An isoleucine sits in the middle of this binding site, on a helix that mixes hydrophobic side chains with glutamates, beside a strand bearing an aspartate and a tyrosine. The target is the response regulatory domain of OmpR, a DNA-binding transcriptional regulator from Escherichia coli.

Target sequence: KILVVDDDMRLRALLERYLTEQGFQVRSVANAEQMDRLLTRESFHLMVLDLMLPGEDGLSICRRLRSQSNPMPIIMVTAKGEEVDRIVGLEIGADDYIPKPFNPRELLARIRAVL

Starting 64-residue minibinder: MSPRERRRRDRLIEAFDGIWDKIIAAGVTDEAERIRAALARVAEYLPEERSEEVLREALRRRRQ

Predicted complex (target, then binder):
């Protein structure tokens, strides 16, 4: 069961369809508030987390989840050319990263490697 | 070290490798200057000893 956190509606729809076709249960939300509400009621095996979110950004979300001892695997979606964000995210506890734009098949491979 | 920790470390090493490529692309040719520049980019986020360790492993892997 995969949770996608990204404010891009088109990307969320694409990933929901693609990953569902690959056999995953998928939920997607647009921001941290929606994410928090969903997490109070459901658990997930992995999160795909866009770092460039309006409101609470993805690094803040990742840091907060790890400070709460939440071990859920996190794959960060990063901007091209933001190597420092990748390093920071990995150091605070994210498991992997993938730069935008990305091929959904590449994301699938990273999901499988983390799981 | 667990498989999860190993995978994360490998990705961290790859991220430092990306910083190195950017420094080369910026025209820095002296190796000592490249090392200082790479460490400076992450100095506010990681302890220097940690950064040096990861950077040196990235450079070792580039040599094959």
């Amino acid at each position: 069961k995969i949770l996608v956190v990204d404010d891009d509606m088109r990307l969320r729809a694409l990933l929901e369809r693609y990953l569902t076709e690959q056999g995953f249960q998928v939920r997607s939300v647009a921001n941290a508030e929606q994410m928090d509400r969903l997490l109070t009621r459901e658990s997930f095996h992995l999160m795909v987390l866009d770092l460039m979110l309006p409101g609470e950004d993805g690094l803040s979300i990742c840091r907060r989840l790890r400070s709460q001892s939440n071990p859920m695997p996190i794959i960060m979606v990063t901007a091209k050319g933001e190597e420092v964000d990748r390093i920071v995210g990995l150091e605070i506890g994210a498991d992997d990263y993938i730069p935008k734009p990305f091929n959904p098949r590449e994301l699938l491979a990273r999901i499988r490697a983390v799981l | 070290m667990s498989p999860r920790e190993r995978r994360r470390r490998d990705r961290l090493i790859e991220a430092f490798d990306g910083i190195w490529d950017k420094i080369i692309a910026a025209g820095v040719t002296d190796e000592a200057e490249r090392i200082r520049a790479a460490l400076a980019r992450v100095a506010e986020y990681l302890p220097e000893e940690r950064s040096e360790e990861v950077l040196r492993e990235a450079l070792r892997r580039r040599r094959q």

Every structure and outcome here is a computed prediction, with nothing measured in an assay. Each design makes substitutions in the best binder so far, the incumbent, and they carry forward only if that design replaces it.

## Design 1

Binder R4 forms a salt bridge with target D95, K22 forms one with target E83, and R41 grazes target V84. How does the R4N, K22L, R41F variant stack up against the start? Far behind it in predicted binding. No reliable pose emerges. Losing the salt bridges is a plausible cause, though no single substitution can be blamed.

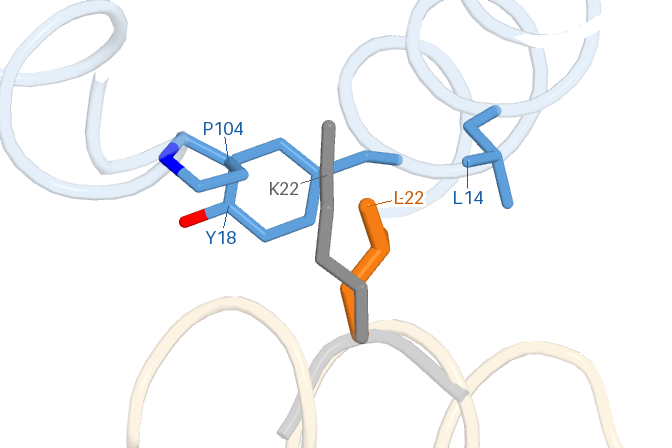
K22L near target L14, Y18 and P104, with the old binder laid onto the new pose (old side chain gray, new orange, target residues blue). Each close-up shows one of several predicted models, with close polar atoms joined by dashes; the text counts only contacts that most of the models share.

## Design 2

Binder A38 has no steady contact, while R50 pairs with target E91. If we make A38V and R50K, do we lose affinity? No, predicted affinity is kept, though the incumbent stays. Lysine preserves the salt bridge and rests against E91, suggesting that either positive side chain serves.

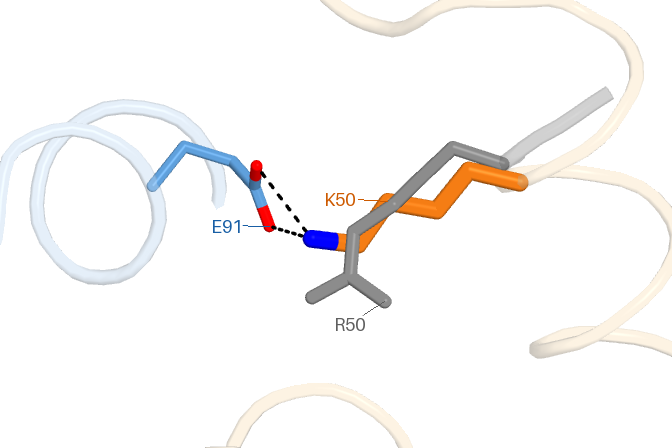
R50K beside target E91.

## Design 3

Y45, on the binder's second helix, lies against target V84 and V88. Is Y45F harmful or helpful? Slightly helpful, by prediction, and it enters the incumbent. Phenylalanine touches the same valines, and shedding the hydroxyl may suit their nonpolar surface a little better.

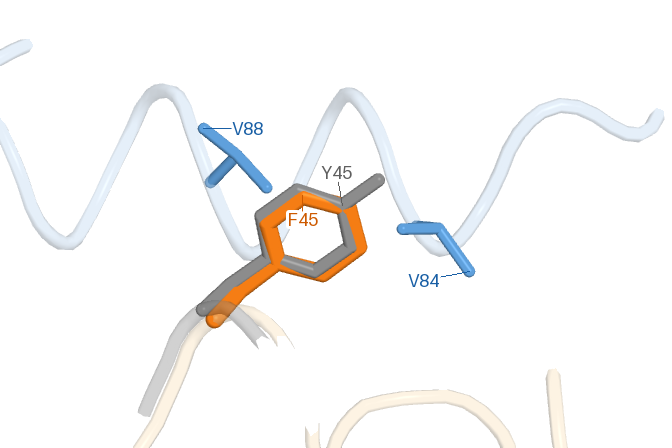
Y45F beside target V84 and V88.

## Design 4

Binder W20 has no lasting contact, and F45 covers the target valines. How does W20L with F45Y compare with the incumbent? Roughly level in modelled binding, so neither is kept. Tyrosine still covers the valines, although binder V42 slips off target I87.

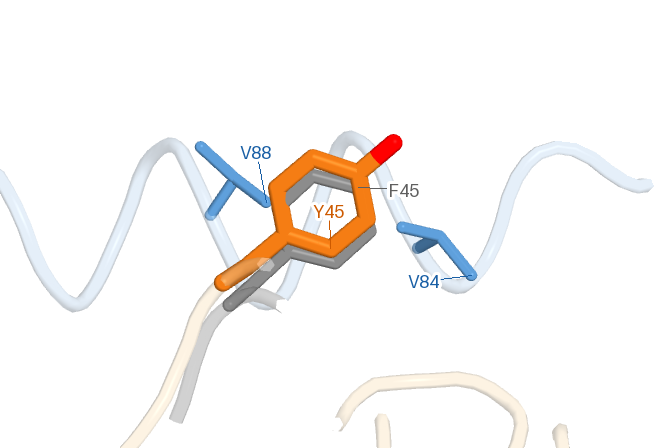
F45Y beside target V84 and V88.

## Design 5

Binder G18 brushes target E83, L39 has no steady partner, and F45 meets the valines. Do G18I, L39I and F45Y cost affinity? Yes, predicted affinity falls sharply. I18 presses on E83, while binder L12 loses target L90 and A15 loses target Y97. Bulk at position 18 may displace the first helix, but its effect is not isolated.

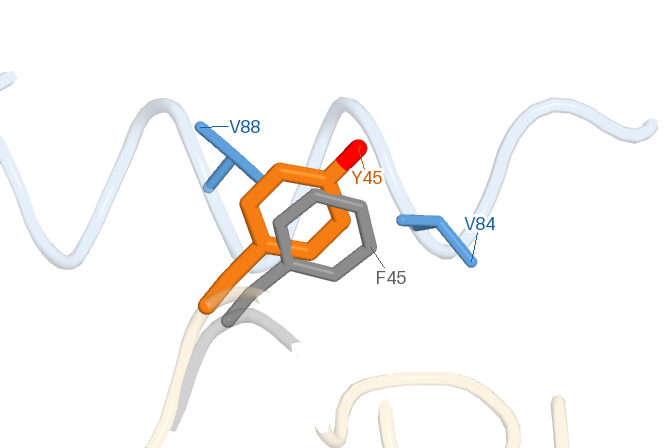
F45Y with target V84 and V88.

## Design 6

Binder I19, on the first helix, touches target E83 and I87, and R50, on the third, pairs with target E91. Are I19V and R50K harmful or helpful? Helpful, the prediction says, and both join the incumbent. V19 touches only E83, while K50 keeps the bridge and adds packing against E91. R50K came out level alongside A38V, so the smaller valine may matter, but neither is tested alone.

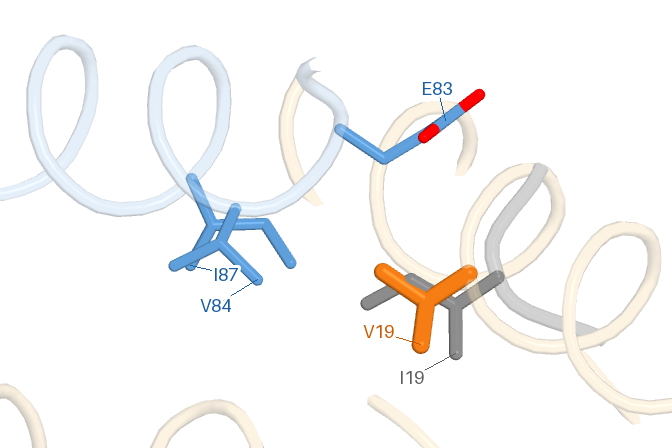
I19V near target E83, V84 and I87.

## Design 7

Binder E44 lacks a steady contact, and its neighbor F45 sits on the target valines. Where do E44D and F45Y leave predicted binding? About level, and the incumbent stands. The ring keeps its contacts, and a new salt bridge from binder R8 to target D95 brings no evident gain.

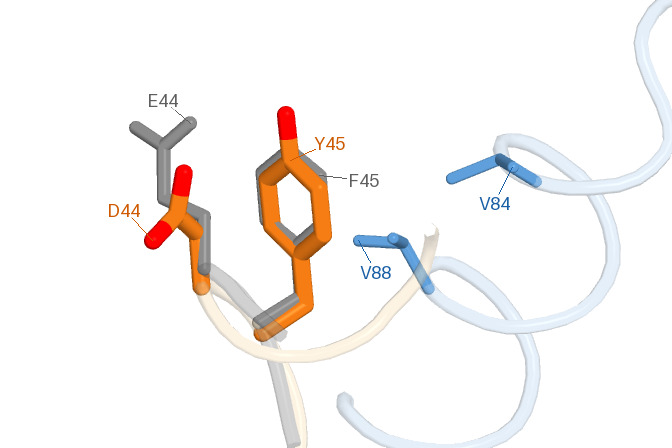
F45Y and E44D with target V84 and V88.

## Design 8

Binder F45 rests on the valines, while E53, on the third helix, has no regular target partner. If we make F45Y and E53A, do we lose affinity? No, computed affinity holds, without unseating the incumbent. Tyrosine packs as phenylalanine does, and the charge at position 53 seems dispensable.

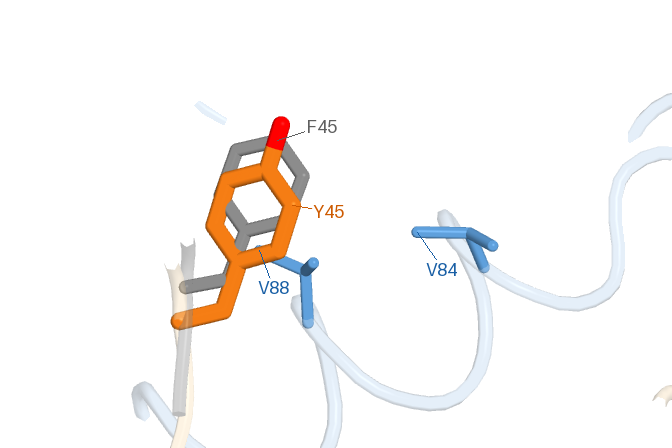
F45Y near target V84 and V88.

## Design 9

Binder I13, on the first helix, makes no steady target contact, and F45 touches the valines. Is I13V with F45Y harmful or helpful? Harmful, as modelled. Y45 keeps the valines, but binder K50 loses its packing against target E91. Since other designs tolerate F45Y, I13V is the likelier cause, though the contacts do not show why.

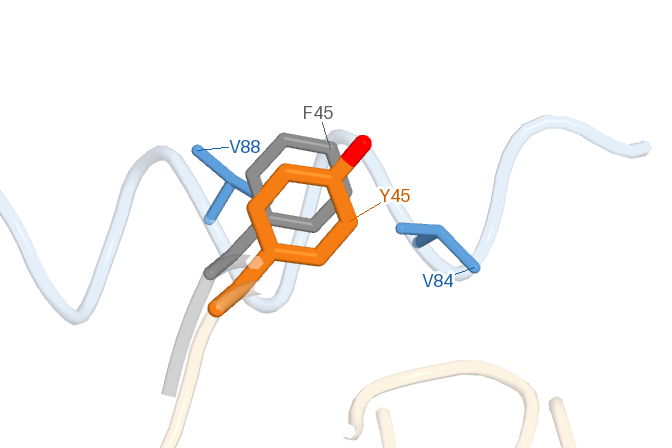
F45Y alongside target V84 and V88.

## Design 10

Binder V19 rests against target E83. How does V19R stack up against the incumbent? Far behind it in predicted binding. Arginine forms no salt bridge with E83 and lies across target V84 and I87 instead. Binder A15 loses I87 and Y97, and F45 loses V84, so the long, charged side chain probably crowds the hydrophobic patch.

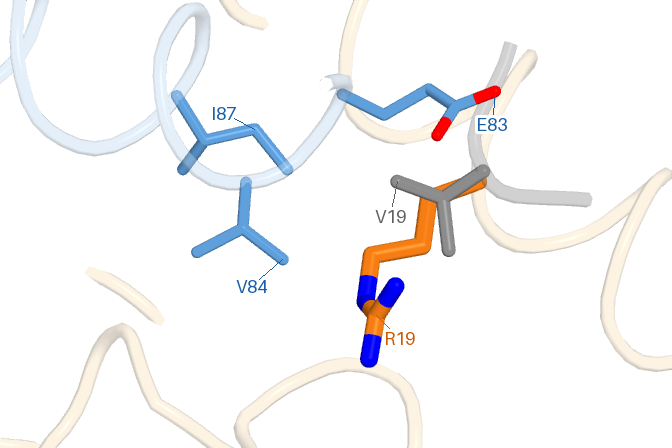
V19R with target E83, V84 and I87.

## Design 11

On the binder's second helix, A38 has no steady partner and F45 covers the valines. Do A38V and F45Y cost affinity? Yes, expected affinity drops steeply. V38 meets target V84 in a shifted pose, where Y45 hydrogen-bonds to target D57 and touches L59, R63 and V88. Binder A15 and V42 leave I87. Each substitution is tolerated elsewhere, so the combination or its surroundings may be responsible.

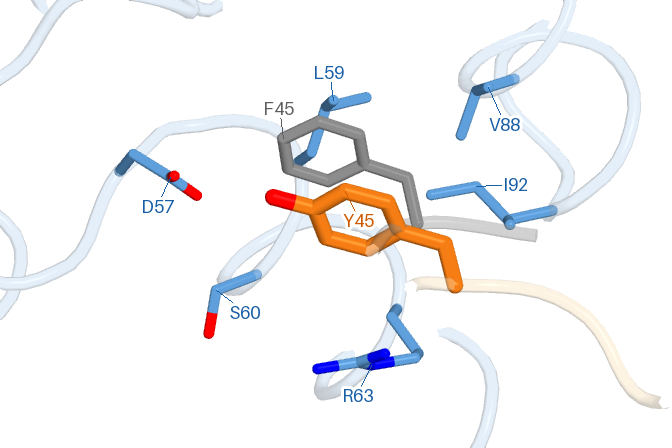
F45Y near target D57, L59, R63 and V88, with the old binder laid onto the new pose.

## Design 12

Binder K50 pairs with target E91, F45 meets the valines, and I13 has no steady contact. Are I13V, F45Y and K50Y harmful or helpful? Very harmful, by prediction. Y50 touches and hydrogen-bonds to E91 but cannot form a salt bridge. The setback exceeds that of I13V and F45Y alone, suggesting that the positive charge matters.

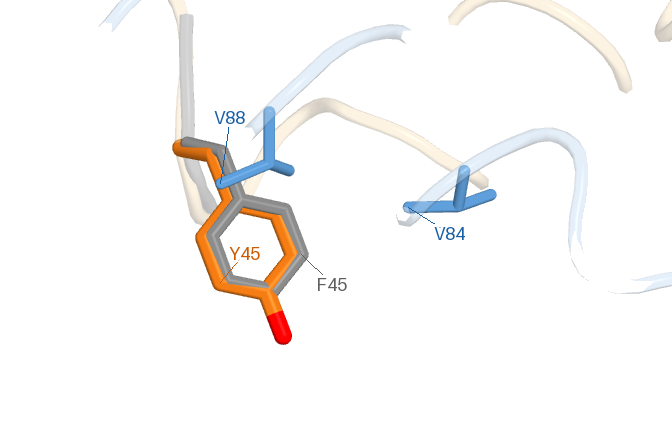
F45Y next to target V84 and V88.

## Design 13

Binder R4 and K50 pair with target D95 and E91, and V19 touches target E83. How does the R4E, V19R, K50E variant compare? Its computed binding trails far behind, with no dependable pose. V19R already hurts alone, and both new glutamates would probably repel the target's acidic residues.

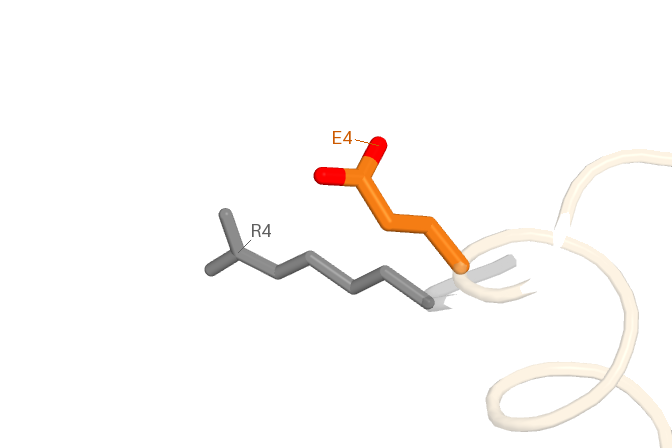
R4E, with the old binder laid onto the new pose.

## Design 14

Binder R11 lies along target L90, D96 and Y97, forming a salt bridge with D96. Binder F16 touches target I87, and G18 skims E83. If we make R11L, F16Y and G18Y, do we lose affinity? Yes, predicted affinity falls a long way. L11 loses the bridge and Y97, Y16 keeps I87, and Y18 leans on target E83 and R86, while binder K22 loses its bridge to E83. Lost charge pairing and added bulk may both contribute.

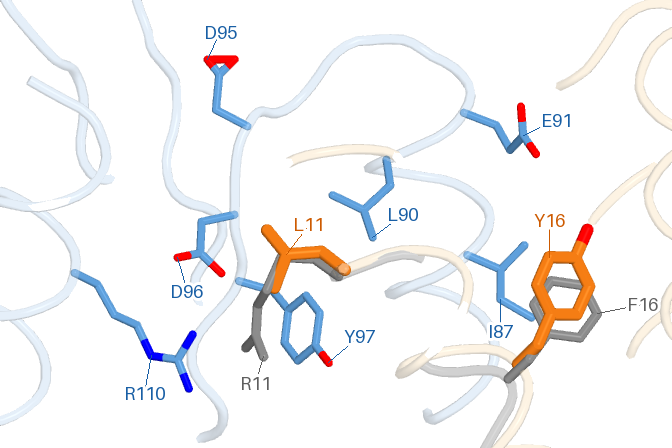
R11L and F16Y among target I87, L90, D96 and Y97.

## Design 15

Besides pairing with target D96, binder R11 hydrogen-bonds to the backbone of Y97 and sits near the target's positive R110. Is R11E harmful or helpful? Severely harmful, as computed, leaving no trustworthy pose. Repulsion from D96 presumably outweighs any attraction to R110.

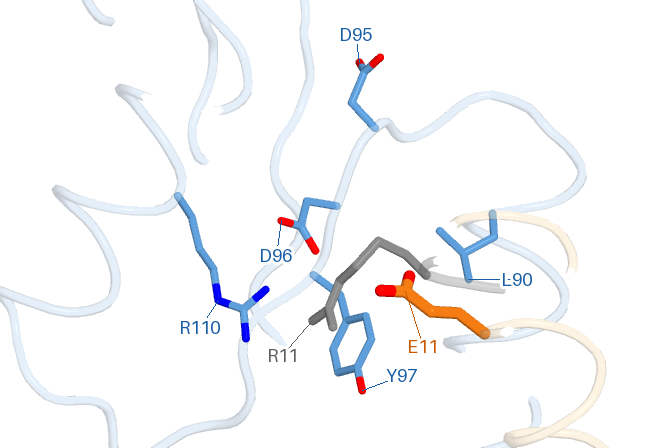
R11E with target L90, D95, D96, Y97 and R110.

## Design 16

Binder R11 engages target D96 and Y97, G18 grazes target E83, and A32 has no steady contact. How do R11K, G18I and A32D fare against the incumbent? Far behind in modelled binding. Lysine keeps the salt bridge but loses the hydrogen bond to Y97's backbone. I18 presses on E83 and binder A15 loses Y97, as in design 5, so lysine cannot be singled out.

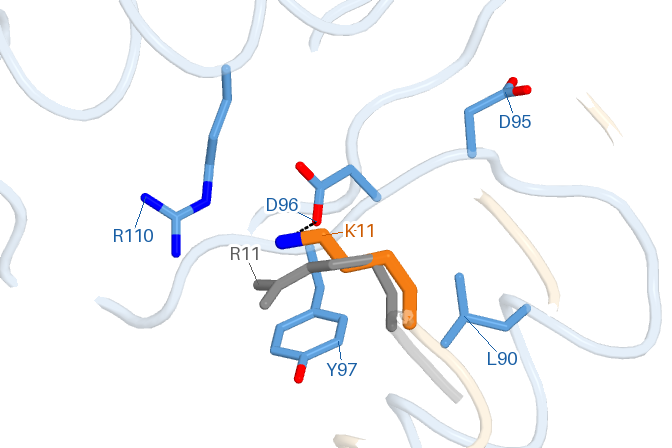
R11K with target L90, D95, D96, Y97 and R110.

## Design 17

Binder D17 and S51, on the first and third helices, lack steady contacts, and F45 covers the target valines. Do D17S, F45Y and S51A cost affinity? No, predicted affinity rises, and all three are kept. Y45 retains the valines, and the backbone of binder R11 gains a hydrogen bond to target Y97. That bond also appears in designs 8 and 9, so the contacts leave the gain unexplained.

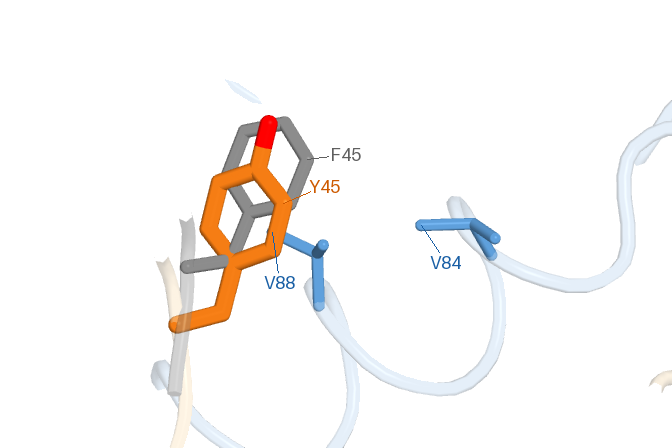
F45Y shown with target V84 and V88.

## What the predictions favor

Design 17 is the overall best, predicted to bind far better than the start. It carries D17S, I19V, R50K and S51A, with position 45 back at tyrosine.

Final sequence: MSPRERRRRDRLIEAFSGVWDKIIAAGVTDEAERIRAALARVAEYLPEEKAEEVLREALRRRRQ

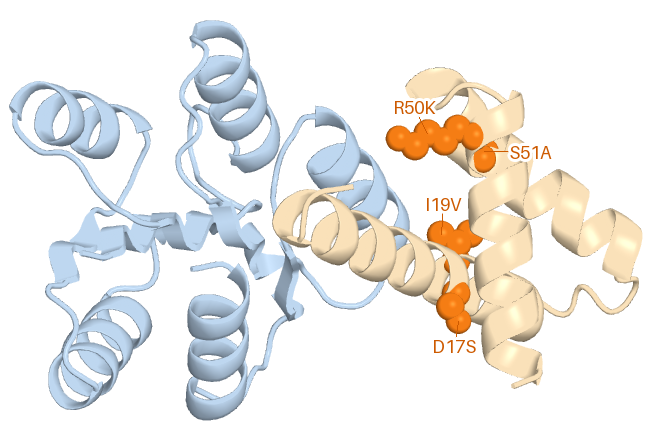
The final complex, with the target pale blue, the binder pale orange and side chains that differ from the start as orange spheres.

The predictions favor a nonpolar center bordered by positive charges. Binder L12, A15, F16, V42 and L46 surround target I87, while either phenylalanine or tyrosine at position 45 covers target V84 and V88. Position 19 suits a compact hydrophobic residue such as valine.

At the border, the clearest preference is for arginine at binder position 11, facing target D96 and Y97. Lysine or arginine at 50 pairs with target E91. Binder R4 and K22 pair with target D95 and E83 and seem worth keeping, though neither is changed alone.

The predictions argue against removing or reversing those charges and against arginine at 19. More tentatively, they disfavor bulk at 18 and valine at 13, and tolerate valine at 38 only in some settings. Positions without steady target contacts deserve attention too, since changes there accompany both gains and losses.